# Fitting a nanobody around a loop tryptophan

A tryptophan on a surface loop poses a mixed chemical problem: its ring suits nonpolar neighbours, while the backbone and charged side chains around it need polar partners. The target here, a DUF6922 domain-containing protein from unclassified Spirochaetota, presents such a site to a 126-residue nanobody.

Target sequence: MLYNFSMDSWINNLSPELFWDVLQSEINPEKHERWLVERVLQRGRWEDWLLVRANYGKNRLRNLSPQLKLDPKAENFLKIYCGT

Starting nanobody: QVQLQESGGGLVQAGGSLTLSCAVSGLSISTTNIGWFRQAPGKEREFVAAIRYSGGTTYYTDSVKGRFTISRDNAKNTVFLQMNSLKPEDTAVYYCAAPRVPNRPSDPPYDEGGYWGQGTQVTVSS

A model of the two together, with the target as the first chain:
């Protein structure tokens, strides 16, 4: 089993430096969805975004979007992705 | 009042070395994580390295792995960034930072509500 799948959590496949200030093992994608999406959009690699996209999906990200505090670049990216 | 003060920047030839220091007052580094970030002209600030207060776990961005080493001295309340094999692309202002709330997601995110130093210039000539 590859490291990325040893715990059955896609969070463990994200770039570890995204979690320098928190305990990565304590991040729950349901509980911390706003924090996680903000962090990935503002400081993640393309591969990190692909994981977020695959695991949340467009409808969930669209519903979440109004609650996010994003810099202008990340905000515009997500607006384009989500449409309207 | 929490203050972070970077020092040790300067001019250095490619292949050279520098040691940056982040002196912290107003909080103990034995109870908070410390990160290093850098900002080159015309670029967004980017993560470089970090050290956790518990267990000593370190993080590095890929471009500096094997060349930079982060360490700390709890007695001096200071975190260090040893930079070896410097390249012109390492030229930037280097900042140290501490999260307002250790080990928990911030609201707002850490980089919006954390503590930052004033920065120290590192210039690497080719």
């Amino acid at each position: 089993m590859l490291y990325n799948f040893s715990m059955d959590s896609w969070i463990n496949n994200l770039s570890p430096e995204l979690f320098w200030d928190v305990l990565q093992s304590e991040i729950n994608p349901e509980k911390h969805e706003r924090w996680l999406v903000e962090r990935v959009l503002q400081r993640g690699r393309w591969e990190d975004w692909l994981l977020v996209r695959a695991n949340y999906g467009k409808n969930r990200l669209r519903n979440l979007s109004p609650q996010l505090k994003l810099d202008p670049k990340a905000e515009n990216f997500l607006k384009i992705y989500c449409g309207t | 009042q929490v203050q972070l003060q970077e020092s040790g920047g300067g001019l250095v030839q490619a292949g050279g070395s520098l040691t940056l220091s982040c002196a912290v007052s107003g909080l103990s580094i034995s109870t908070t994580n410390i990160g290093w970030f850098r900002q080159a002209p015309g670029k967004e600030r980017e993560f470089v390295a970090a050290i956790r207060y518990s267990g000593g776990t370190t993080y590095y961005t890929d471009s500096v792995k094997g060349r930079f080493t982060i360490s700390r001295d709890n007695a001096k309340n200071t975190v260090f960034l040893q930079m070896n094999s410097l390249k012109p692309e390492d030229t930037a202002v280097y900042y140290c930072a501490a999260p307002r709330v250790p080990n928990r997601p911030s609201d707002p995110p850490y980089d919006e509500g954390g503590y930052w130093g004033q920065g120290t210039q590192v210039t690497v000539s080719s």

All structures and binding effects described here are computed, not measured. Numbering is sequential along each chain, rather than by an antibody scheme.

In the starting model, binder residues Asn33, Phe37, Phe47, Ala50, Tyr59 and Pro99 surround target Trp20. The binder's Asn33 and Arg52 hydrogen-bond to that loop's backbone, while its third binding loop, CDR3, runs past target Asp21 and Leu23 toward Trp35. Each trial modifies the best design so far, called the incumbent.

## Trial 1

With Ile34 to Met, Asn103 to Asp and Tyr110 to Asp, the binder is predicted to hold the target about as firmly, so the incumbent stays. In CDR3, residue 103 shifts its backbone hydrogen bond from target Asp21 to Leu23, residue 110 leaves Asp21, and Pro109 meets target Trp35. Residue 34 still only grazes target Trp20. Gains and losses may cancel.

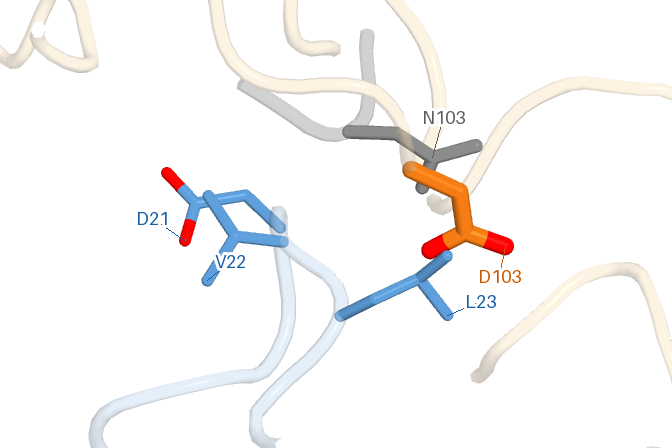
Asn103 to Asp near target Asp21, Val22 and Leu23, with the old side chain gray, the new orange and the target blue. In every panel, a dashed line is a polar contact in that particular model; the text counts only contacts that most of the models share.

## Trial 2

For Asn33 to Tyr and Arg104 to Lys, the prediction is much weaker binding. No reliable pose emerges. Asn33, in CDR1, hydrogen-bonds to target Trp20 whereas Arg104 hardly reaches the target, making position 33 the likelier cause.

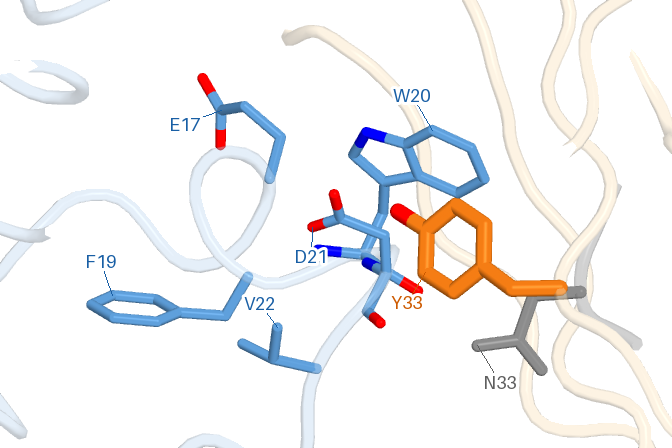
Asn33 to Tyr, overlaid on the incumbent's pose near target Trp20.

## Trial 3

Predicted affinity after Gly35 to His and Pro99 to Phe falls sharply. The variant cannot be placed with confidence. Both original residues adjoin target Trp20, so the larger replacements may crowd its ring.

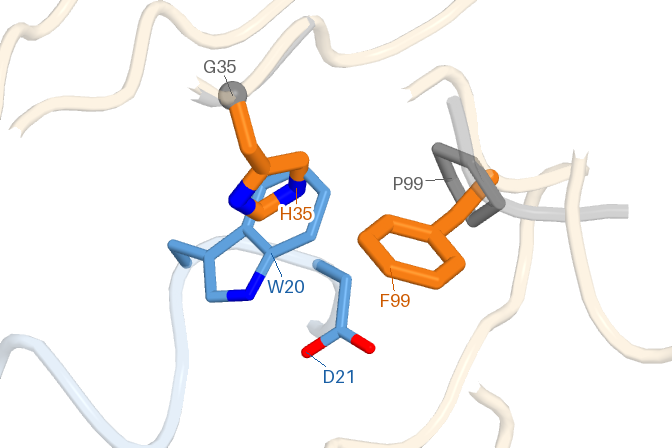
Pro99 to Phe and Gly35 to His, overlaid on the incumbent's pose near target Trp20 and Asp21.

## Trial 4

The variant carrying Asn33 to Leu, Asn103 to Ala and Asp111 to Thr is a far weaker predicted binder. Its pose is uncertain. Leucine is near asparagine in size, but its side chain cannot hydrogen-bond to target Trp20, one possible cause.

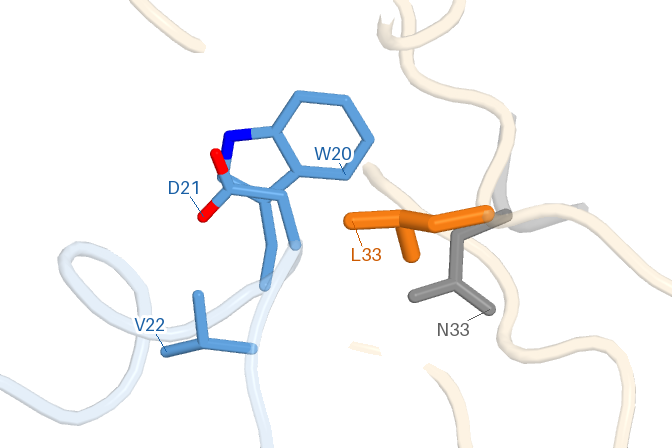
Asn33 to Leu, overlaid on the incumbent's pose near target Trp20, Asp21 and Val22.

## Trial 5

With Asn103 to Asp and Tyr110 to Asp, the binder is predicted to hold more firmly and becomes the incumbent. Asp103 keeps the backbone bond to target Asp21, while residue 110 loses its contact there. Binder Pro109 now rests against target Trp35, and binder Glu112 forms a salt bridge with target Arg39, plausibly outweighing that loss. Trial 1 differs only by Met34, which apparently offsets the benefit.

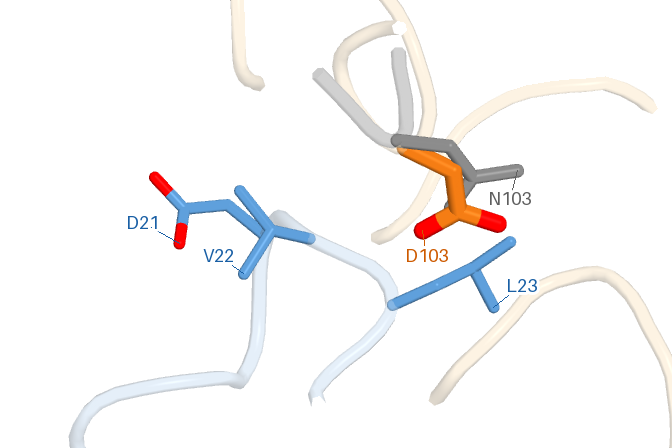
Asn103 to Asp beside target Asp21, Val22 and Leu23.

## Trial 6

For Asp103 to Gly, Pro108 to Asp and Glu112 to Gly, the prediction is weaker binding. CDR3 loses its salt bridge to target Arg39 and its packing against Leu23 and Trp35, while Asp108 finds no lasting partner. Two new glycines may also loosen the loop.

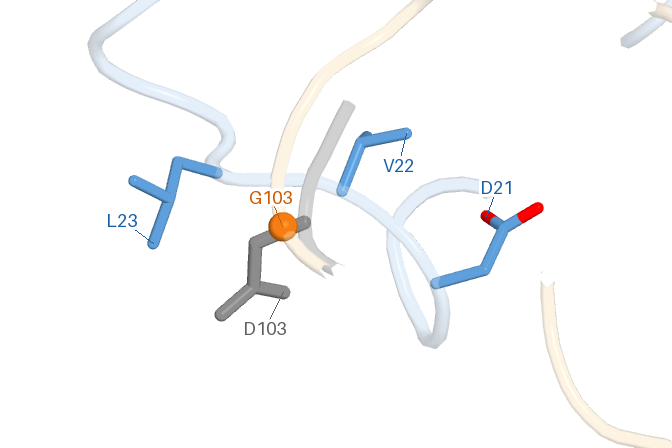
Asp103 to Gly beside target Asp21, Val22 and Leu23.

## Trial 7

Computed affinity after Asn33 to Trp, Ala50 to Phe and Glu112 to Phe drops steeply. There is no dependable pose to inspect. Two bulky rings may overfill the space around target Trp20, and Phe112 cannot form a salt bridge with target Arg39.

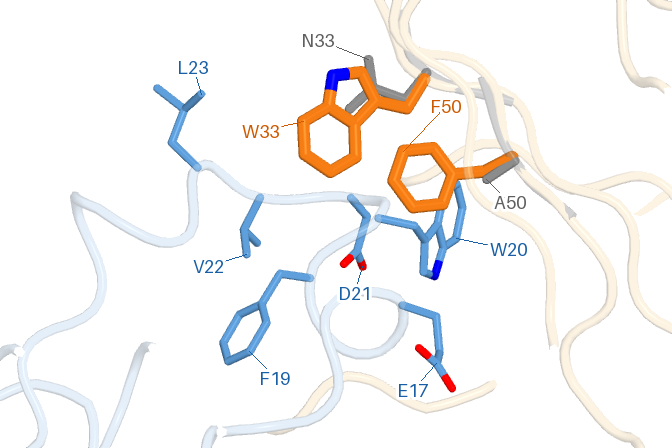
Asn33 to Trp and Ala50 to Phe, overlaid on the incumbent's pose around target Trp20.

## Trial 8

As a variant of the incumbent, Pro99 to Ser is a much weaker predicted binder. Serine still touches target Trp20 and Asp21, but binder Asn33 loses its hydrogen bond and Glu112 its salt bridge. Proline's rigidity probably helps position other contacts.

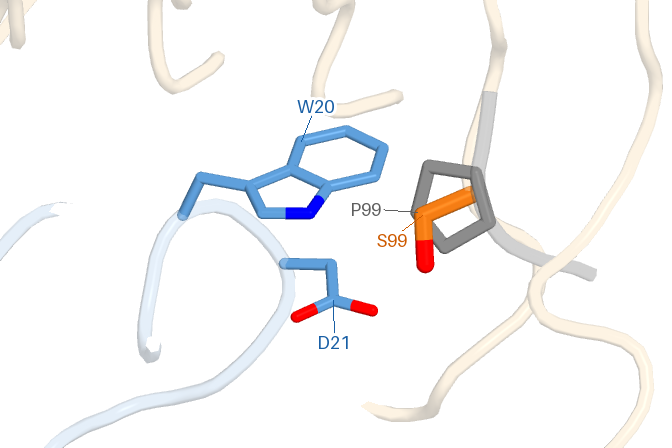
Pro99 to Ser beside target Trp20 and Asp21.

## Trial 9

With Tyr59 to Arg and Ser106 to Gly, the binder is expected to hold far less firmly. Its placement is unresolved. Tyr59, in CDR2, lies against target Pro16, Glu17 and Trp20, so losing its ring may matter. Ser106 has no steady contact, though glycine could unsettle CDR3.

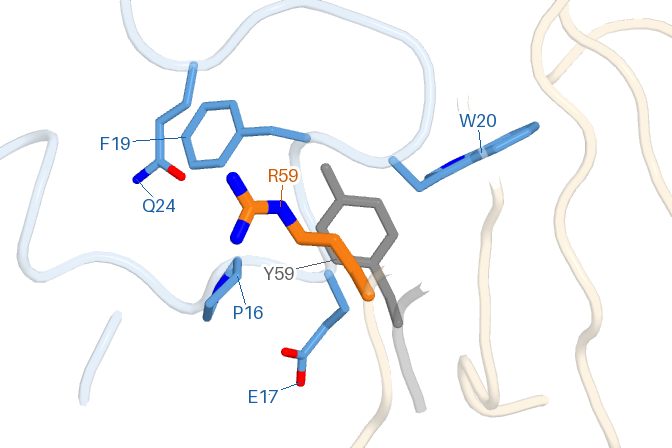
Tyr59 to Arg near target Pro16, Glu17 and Trp20.

## Trial 10

For Arg104 to Gln, Pro108 to Glu and Gly113 to Ala, the prediction is improved binding, and all three are carried forward. The contacts explain little: Gln104 still skims target Asp21 and Val22, Glu108 just reaches target Lys69, Ala113 has no steady partner, and Pro109 leaves target Trp35. A more negative CDR3 may suit the site's basic residues.

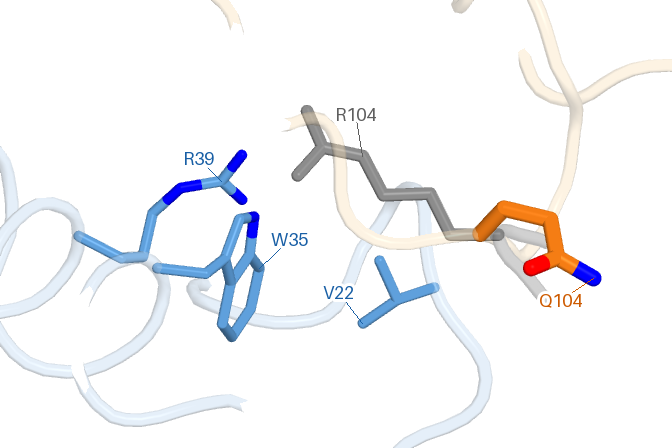
Arg104 to Gln near target Val22, Trp35 and Arg39.

## Trial 11

Modelled affinity after Asn33 to Ala, Tyr59 to Trp and Asp110 to Thr is greatly reduced. No trustworthy pose results. Alanine cannot supply the side-chain hydrogen bond to target Trp20, but the larger ring at 59 or the lost charge could also contribute.

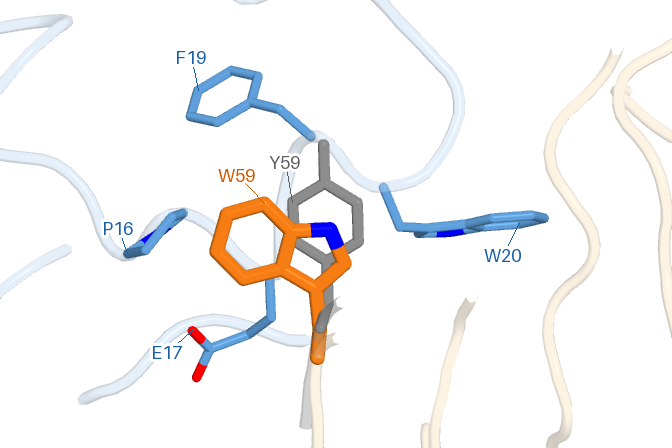
Tyr59 to Trp near target Pro16, Glu17 and Trp20.

## Trial 12

As a variant of the incumbent, Gly114 to Phe is a stronger predicted binder and replaces it. This CDR3 position, previously without steady contact, now lies against target Trp20 and Asp21, although binder Lys65 also nears the like-charged target Arg45. The gain could reflect the added contact or a backbone less flexible than glycine's.

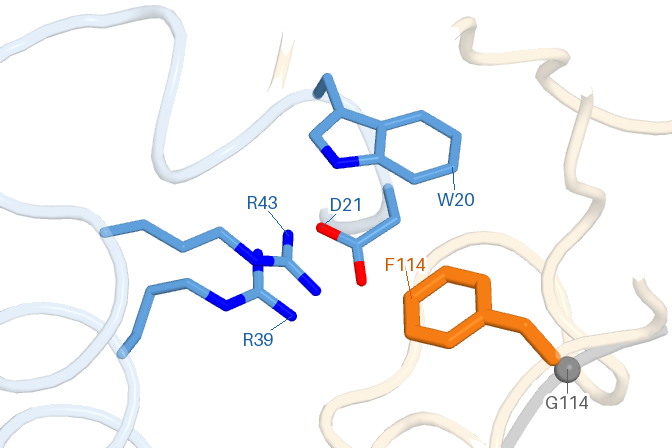
Gly114 to Phe near target Trp20, Asp21, Arg39 and Arg43.

## Trial 13

With Tyr59 to Arg alone, the binder is predicted to hold less firmly. Arginine keeps contact with target Pro16 and Glu17 but loses Trp20, suggesting that tyrosine's contact with the tryptophan matters. The larger drop in trial 9 may involve Gly106 or the different incumbent.

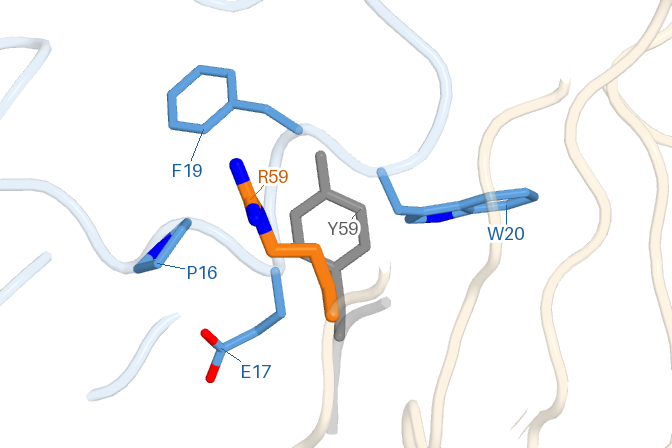
Tyr59 to Arg beside target Pro16, Glu17 and Trp20.

## Trial 14

For Tyr59 to Glu, Asp103 to Asn and Gln104 to Thr, the prediction is weaker binding. Glu59 loses target Trp20 and brings a negative charge close to target Glu17. Positions 103 and 104 keep their contacts, which points toward position 59 without isolating it.

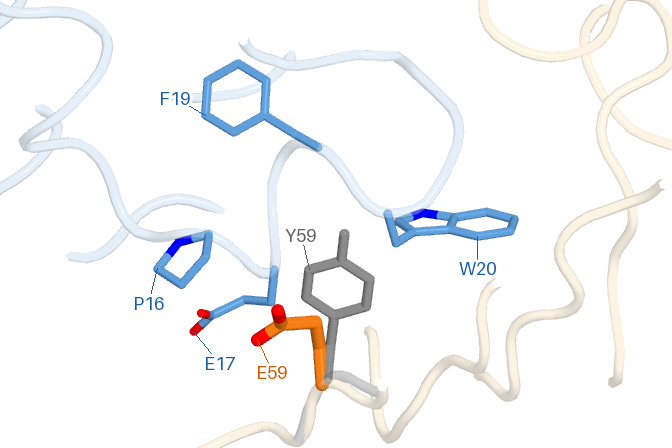
Tyr59 to Glu beside target Pro16, Glu17 and Trp20.

## Trial 15

Predicted affinity after Phe114 to Asn is about unchanged, and Phe114 stays. Asparagine only brushes target Trp20 and gives up Asp21. The benefit in trial 12 may therefore owe more to replacing glycine than to aromatic packing.

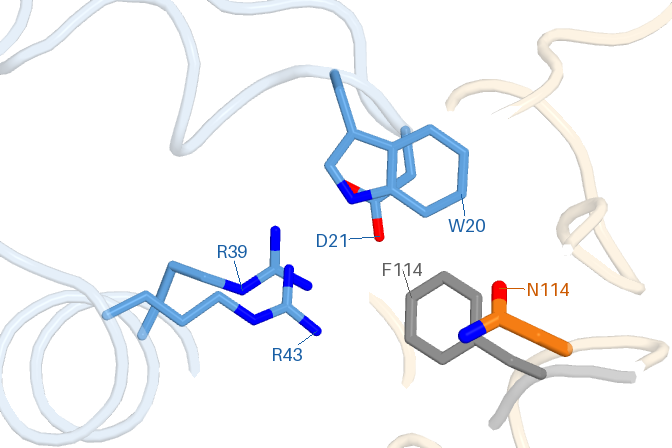
Phe114 to Asn near target Trp20, Asp21, Arg39 and Arg43.

## Trial 16

The variant carrying Gln104 to Leu, Pro109 to Gly and Asp110 to Glu is predicted to bind about equally well and is not kept. Glu110 preserves the salt bridge that Asp110 by now makes with target Arg43, and Leu104 remains peripheral. Gly109 loosens contact with target Lys69, perhaps balanced by new backbone hydrogen bonds from binder Arg45 and Asp103 to target Arg43 and Leu23, respectively.

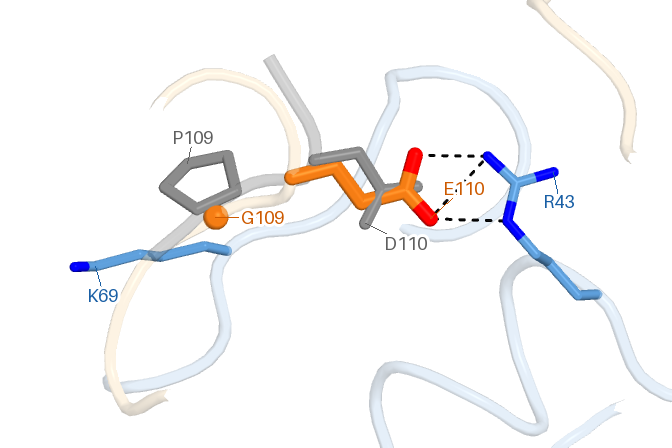
Asp110 to Glu and Pro109 to Gly near target Arg43 and Lys69.

## Trial 17

With Asn33 to Arg and Ile34 to Leu, the binder is expected to hold less firmly. Arg33 hydrogen-bonds to the backbone of target Trp20 and Val22, but binder Arg52 loses its bonds to both and to Phe19. Binder Asp62 also approaches the like-charged target Glu17, while Leu34 stays marginal. The new arginine seems to displace a better-placed one.

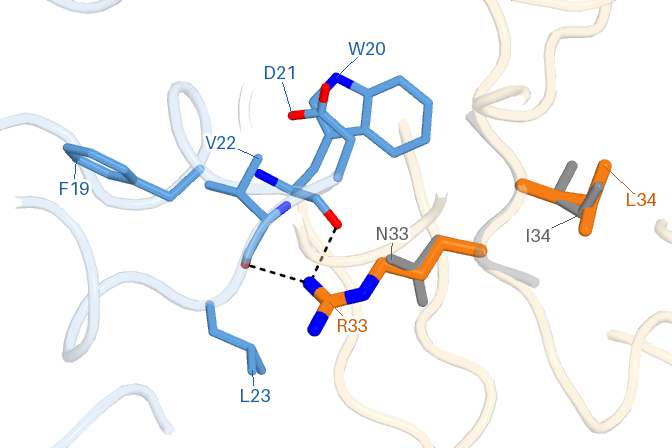
Asn33 to Arg and Ile34 to Leu near target Phe19, Trp20 and Val22.

## Trial 18

For Gly35 to Asp, Ala50 to Asp and Tyr59 to Glu, the prediction is far weaker binding. No convincing pose is found. Carboxylates around target Trp20 would probably be costly to bury and could repel target Glu17 and Asp21.

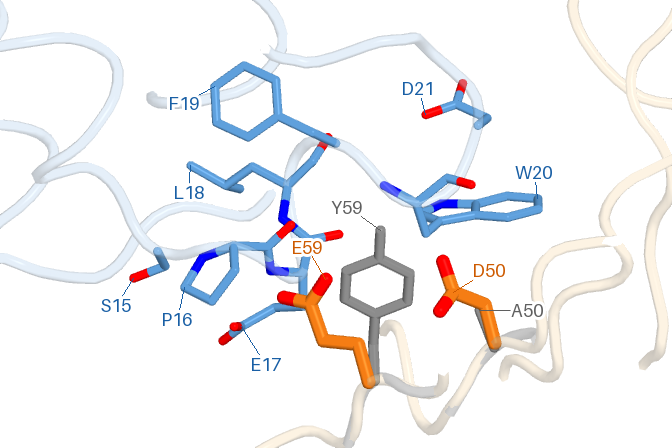
Tyr59 to Glu and Ala50 to Asp, overlaid on the incumbent's pose near target Glu17, Trp20 and Asp21.

## What the target wants

The best design is that of trial 12, predicted to bind far better than the start. It carries Asn103 to Asp, Arg104 to Gln, Pro108 to Glu, Tyr110 to Asp, Gly113 to Ala and Gly114 to Phe, all in CDR3.

Final sequence: QVQLQESGGGLVQAGGSLTLSCAVSGLSISTTNIGWFRQAPGKEREFVAAIRYSGGTTYYTDSVKGRFTISRDNAKNTVFLQMNSLKPEDTAVYYCAAPRVPDQPSDEPDDEAFYWGQGTQVTVSS

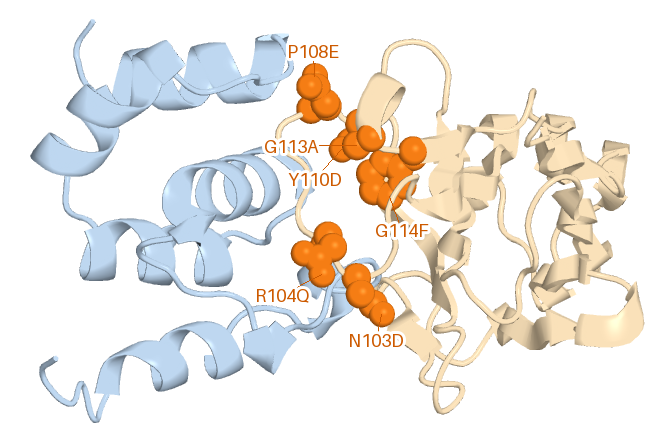
The final complex, with the target pale blue, the binder pale orange and substituted side chains as orange spheres.

The predictions favor a close-fitting pocket for target Trp20, with a compact hydrogen-bonding asparagine at binder position 33, small residues at 35 and 50, tyrosine at 59 and proline at 99. Only the last two preferences rest on single substitutions. Binder Phe37, Phe47 and Pro105 supply packing and Arg52 grips the target backbone, though none is varied here.

They also favor an acidic CDR3, whose Glu108 and Asp110 pair with target Lys69 and Arg43 in the final model, and a side chain at 114, where phenylalanine and asparagine serve similarly. They disfavor added bulk or charge within the tryptophan pocket, competition with Arg52, and loss of the rings at 59 and 99.